A binder for this site on a DUF1857 domain-containing protein from Chitinibacteraceae had to cover leucine, valine and tyrosine side chains while accommodating the charged and polar groups among them. Burying nonpolar surface is generally favorable, but burying a polar group without a partner has a cost.

Target sequence: MHYEHLIQINDPADPMLTPLSRQQLWRGLLRRVERPGEFLVGVEAVRIVERGEGWLKREMQLGNLLVCDHVRFEHLHSVHFDTAPSEQHQGGSMHMQIEEPSEGALFVRFSYHTPLLEDGQYNAEEAQLIDYVKHAYRDTDVDAIRWIRELAETGELDGEG

Starting binder, a 63-residue minibinder: RRLSSLIYIYSRFFNFKKILDILRAIQKFKEGGSYEDLKKALEENLSDEESKKLLEEVVKEAR

All structures and outcomes here were computed, and none was tested in the laboratory. Each round altered the running best, initially the starting design, and changes were carried forward only where stated. Changed residues always belonged to the binder, and their partners to the target.

## Round 1

Methionine in place of both Phe16 and Leu23, in the second helix, gave a much poorer predicted binder. Met16 kept the target's Leu116 and reached Leu129, but Met23 lost Val133. The binder's Ser4 and Ser5 also lost their hydrogen bonds, suggesting that the disturbance spread to the first helix.

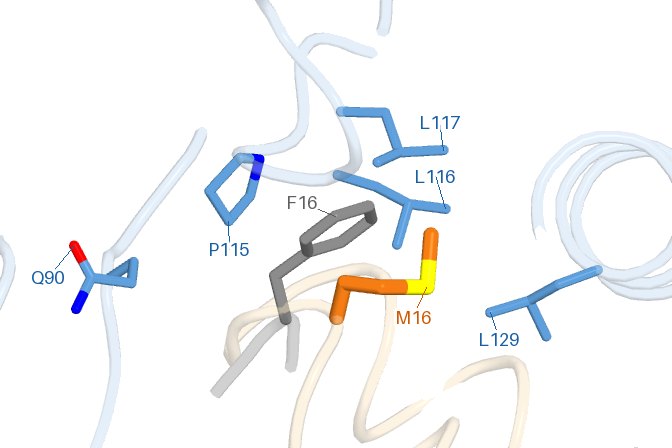
Methionine in place of Phe16 near target Leu116 and Leu129, with the old side chain gray, the new one orange and target residues blue. Here and below, any dashes link polar atoms that lie close in one sampled model; the discussion ignores those that don't recur across predictions.

## Round 2

Alanine in place of Leu6 and tyrosine in place of Phe16 left predicted binding about level. Ala6, in the first helix, gave up the target's Val41, while Tyr16 kept Leu116 and added a backbone hydrogen bond to Gln90. Gains and losses may have cancelled.

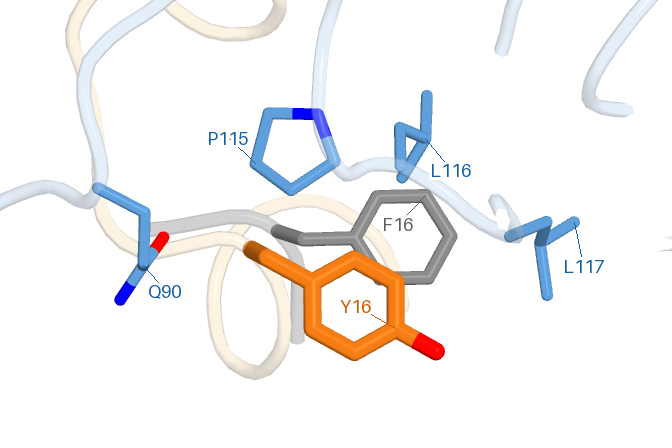
Tyrosine in place of Phe16, with target Gln90 and Leu116.

## Round 3

Glycine in place of Ser11, leucine in place of Phe13 and tryptophan in place of Gln27 were predicted to impair binding severely. Gly11 no longer nestled against the target's Val133 and Tyr137, and Leu13 lost Leu62 and Thr83. New contacts, including Trp27 against Gln128, apparently could not offset the smaller side chains on the first helix.

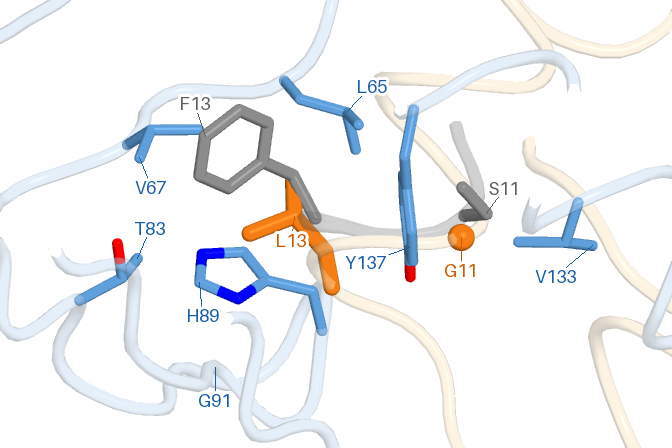
Leucine in place of Phe13 and glycine in place of Ser11, with target Val67, Thr83, Val133 and Tyr137.

## Round 4

Asparagine in place of Ser5, aspartate in place of Asn15 and leucine in place of Gln27 made a better predicted binder. Asn5 kept serine's hydrogen bond to the target's Val41 backbone, added one to Thr140 and touched Leu40. Asp15, in a loop, bonded backbone to backbone with Gln88. Leu27 lay against Gln128, Leu129 and Tyr132, a largely nonpolar patch that glutamine had only grazed. Any of these could have helped, and all were carried forward.

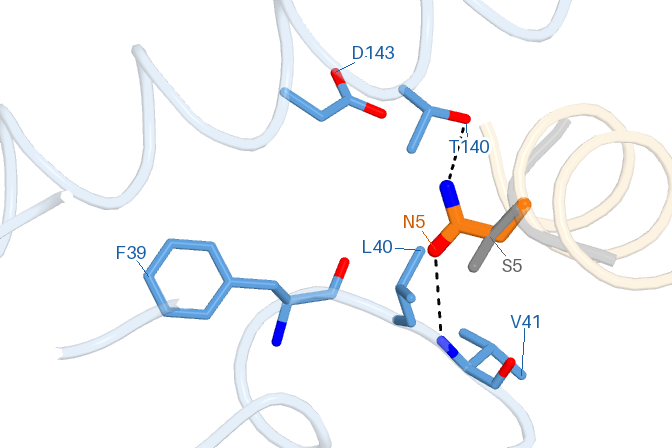
Asparagine in place of Ser5, with target Leu40, Val41 and Thr140.

## Round 5

With alanine in place of both Ser4 and Tyr8, the design was a far poorer predicted binder. Ala4 lacked the hydroxyl that had bonded to the target's Asp139. Ala8 lost hydrogen bonds to Arg32 and Tyr112, along with the ring's contacts with Leu40 and Thr140. The combined loss may have mattered more than either alone.

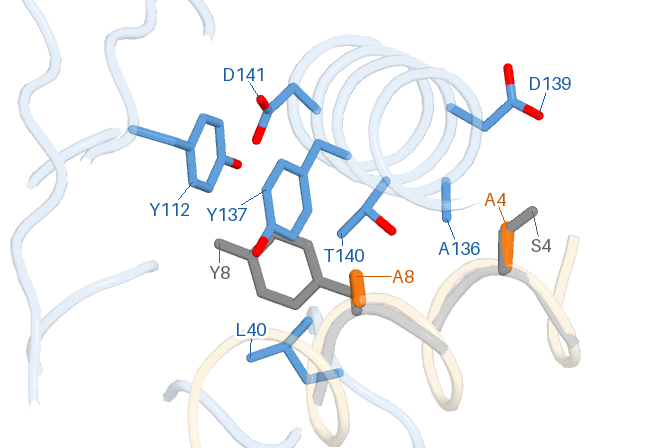
Alanine in place of Tyr8 and Ser4, with target Leu40, Tyr112, Asp139 and Thr140.

## Round 6

Proline in place of Arg1, asparagine in place of Ser11 and glutamate in place of Arg12 were predicted to impair binding. Pro1 surrendered salt bridges to the target's Asp139 and Asp143. Asn11 gained a hydrogen bond to Thr114, but Glu12, though bonded to Tyr137, lost the contacts of arginine's long chain with Met94 and Tyr112. A short acid perhaps suited that hydrophobic setting poorly.

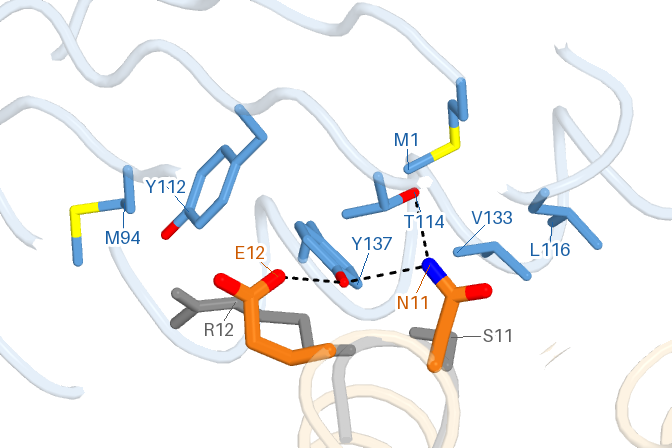
Asparagine in place of Ser11 and glutamate in place of Arg12, with target Met94, Tyr112, Thr114 and Tyr137.

## Round 7

Alanine in place of Ser4, valine in place of Ile9 and methionine in place of Phe14 made little difference to predicted binding. Ala4 lost its hydrogen bonds to the target's Asp139 and Thr140, and the binder's Asn5 traded Thr140 for the Phe39 backbone. Val9 lost Gly42 but kept Leu40 and Leu62, while loop position 14 stayed peripheral. Ser4 was therefore dispensable in this combination.

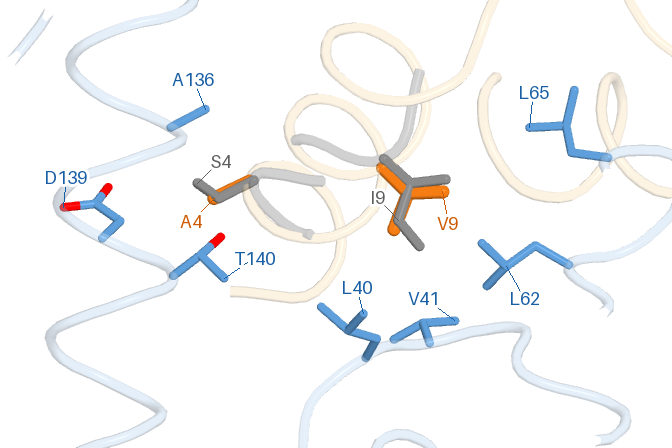
Valine in place of Ile9 and alanine in place of Ser4, with target Leu40, Leu62 and Asp139.

## Round 8

Aspartate in place of Asn5 and isoleucine in place of Ser47 produced a much poorer predicted binder. Asp5 retained the bond to the target's Val41 backbone but lost Thr140, and Ile47, in a marginal loop, found no lasting partner. Since round 7 had tolerated losing that Thr140 bond, a negative charge beside Leu40 and Val41 was a likelier cause.

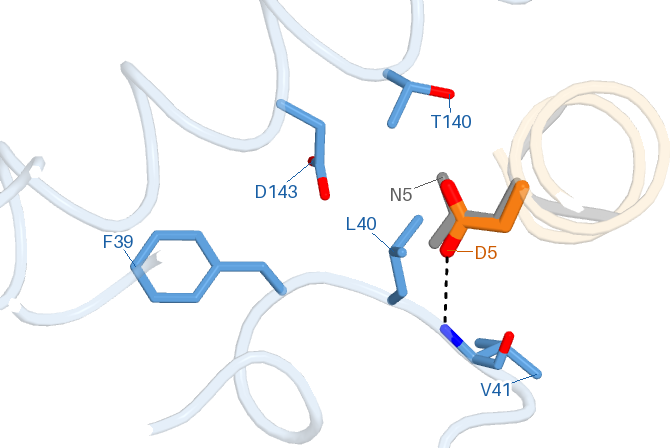
Aspartate in place of Asn5, with target Val41, Thr140 and Asp143.

## Round 9

Tryptophan in place of Arg2 and threonine in place of Ile7 were predicted to impair binding sharply. Despite its bulk, Trp2 only brushed the target's Val41, against which arginine had rested. Thr7 kept Val133 and Ala136 but lost Tyr132, plausibly because a smaller, polar side chain covered this hydrophobic helix face less well.

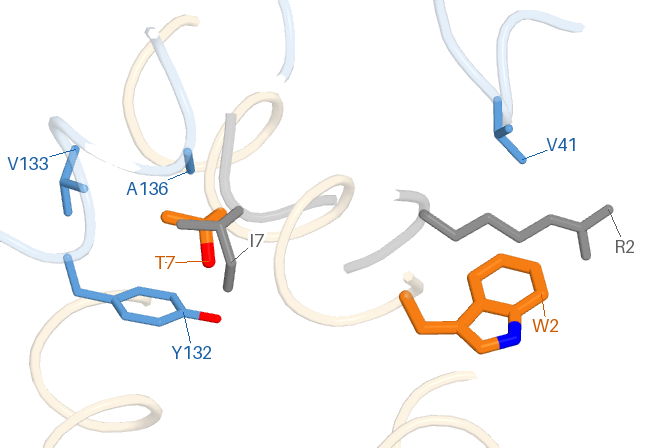
Threonine in place of Ile7 and tryptophan in place of Arg2, with target Val41, Tyr132, Val133 and Ala136.

## Round 10

Serine in place of Arg1 and proline in place of Phe16 were predicted to improve binding. Ser1 replaced the salt bridges to the target's Asp139 and Asp143 with backbone hydrogen bonds, and removed a positive charge near Arg146. Pro16 sat against His89 and Pro115, where phenylalanine had touched Gln90. Relieved repulsion and a stiffer start to the second helix were both possible explanations. The pair became part of the running best.

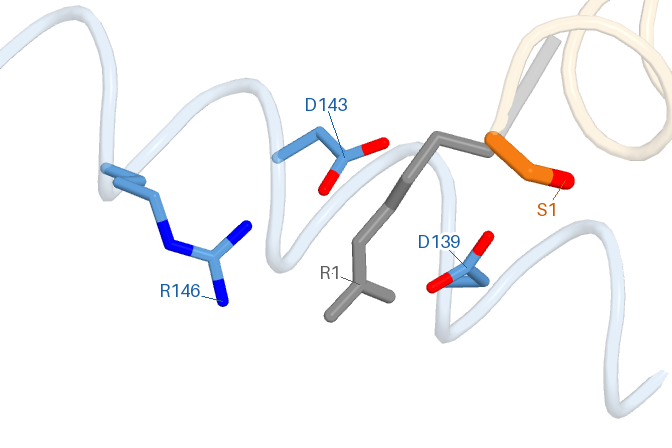
Serine in place of Arg1, with target Asp139, Asp143 and Arg146.

## Round 11

A poorer predicted binder came from arginine in place of Tyr8, isoleucine in place of Leu23 and serine in place of Glu31. Arg8 still bonded to the target's Tyr112, but lost Leu40 and brought like charge close to Arg32, which may have been costly. Ile23 added Leu129 to leucine's contacts, while Ser31 lost the hydrogen bond to Gln128.

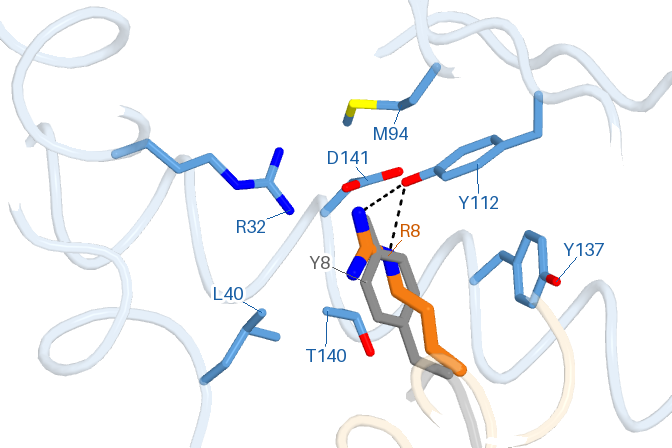
Arginine in place of Tyr8, with target Arg32, Leu40 and Tyr112.

## Round 12

Serine in place of Asn5, histidine in place of Ile9 and tyrosine in place of Leu23 yielded a far poorer predicted binder. Ser5 lost the target's Leu40 and Thr140, His9 put a polar ring against Leu40 and Leu62, and Tyr23 left Val133 for Gln128 and Leu129. The binder shifted on the target, suggesting that the larger rings fitted badly.

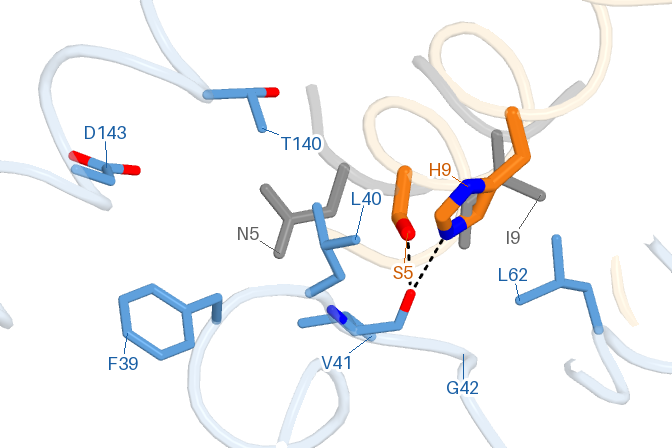
Histidine in place of Ile9 and serine in place of Asn5, with target Leu40, Val41, Leu62 and Thr140.

## Round 13

Glutamine in place of Asn5, valine in place of Phe14 and phenylalanine in place of Glu50 were predicted to impair binding. The longer amide bonded to the target's Phe39 and Val41 backbones but missed Thr140, and Val14 remained marginal. Phe50, in the fourth helix, reached Leu62 and Leu65 while the binder's Ile9 lost Gly42 and Leu62, so the new contact may have displaced an old one.

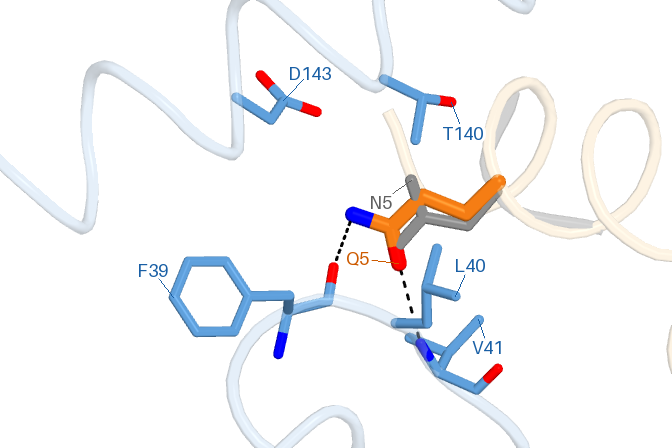
Glutamine in place of Asn5, with target Phe39, Val41 and Thr140.

## Round 14

With isoleucine in place of Leu23 and asparagine in place of Leu27, predicted binding fell steeply. Ile23 held the target's Tyr132 but lost Val133, which it had kept in round 11. Asn27 lost Leu129 and only skimmed Gln128 and Tyr132. Thinner hydrophobic cover from the second helix was a plausible cause.

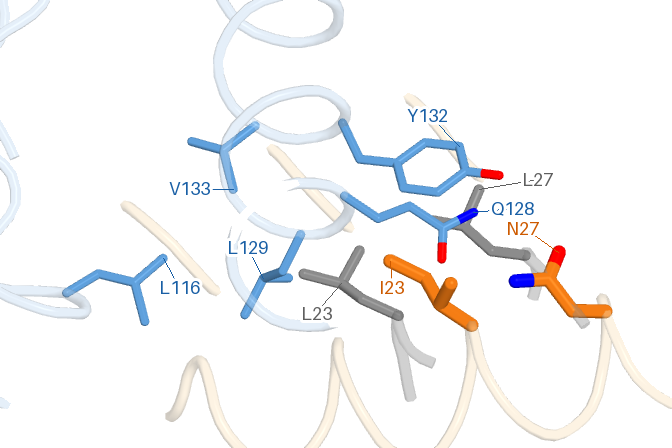
Isoleucine in place of Leu23 and asparagine in place of Leu27, with target Leu129, Tyr132 and Val133.

## Round 15

Isoleucine in place of Leu6, phenylalanine in place of Pro16 and threonine in place of Ser47 made a poorer predicted binder. Positions 6 and 47 had little contact before or after. Phe16 exchanged the target's His89 and Pro115 for Gln90 and Leu116, and the binder's Arg12 lost its backbone bond to His89. This supported a role for proline without isolating it.

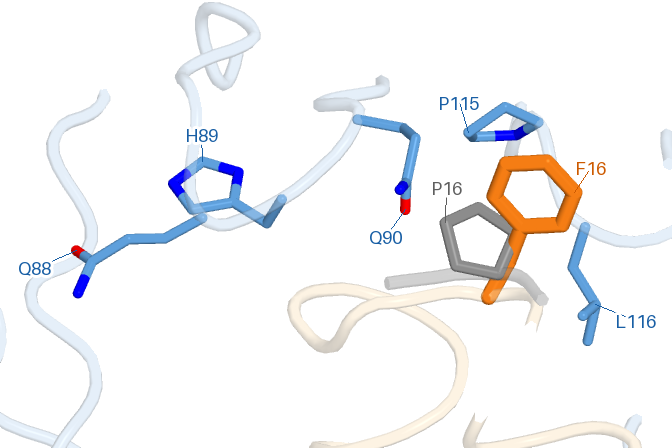
Phenylalanine in place of Pro16, with target His89, Gln90, Pro115 and Leu116.

## Round 16

Alanine in place of Tyr8 and glutamine in place of Arg12 left predicted binding essentially unchanged. Ala8 lost the hydrogen bonds to the target's Arg32 and Tyr112 but still touched Tyr137 and Thr140. Gln12 lost Met94 while keeping His89, Tyr112 and Tyr137. The contacts did not explain why removing the ring was tolerated here, unlike in round 5.

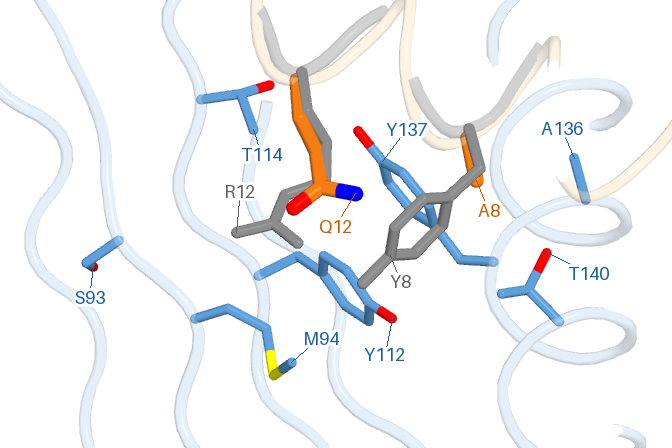
Glutamine in place of Arg12 and alanine in place of Tyr8, with target Met94, Tyr112 and Tyr137.

## What the predictions favored

The overall best came from round 10, a better predicted binder than the start, with a confidently modelled interface. It carried Ser1, Asn5, Asp15, Pro16 and Leu27.

Final sequence: SRLSNLIYIYSRFFDPKKILDILRAILKFKEGGSYEDLKKALEENLSDEESKKLLEEVVKEAR

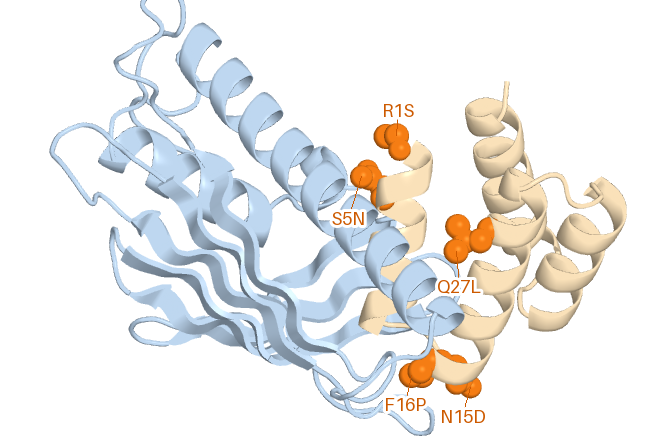
The final complex, with the target pale blue, the binder pale orange and side chains differing from the start as orange spheres.

Because changes came in groups, each preference remained an inference. The predictions favored hydrophobic binder residues on two target surfaces: Ile7, Leu23 and Leu27 along the helix bearing Leu129, Tyr132 and Val133, and Ile9 or Val9 with Phe13 around Leu62. They also favored a neutral amide, Asn5, between the target's Val41 and Thr140, a small Ser11 against Tyr137, an uncharged Ser1, and Pro16 beside His89. Binder Tyr8 and Arg12 made extensive contacts yet could be replaced together, and positions 4, 6 and 14 tolerated some substitution.

The predictions argued against acids at binder positions 5 and 12, positive charge near the target's Arg32, polar side chains at binder positions 7, 9 and 27, and bulky rings at 2 and 23.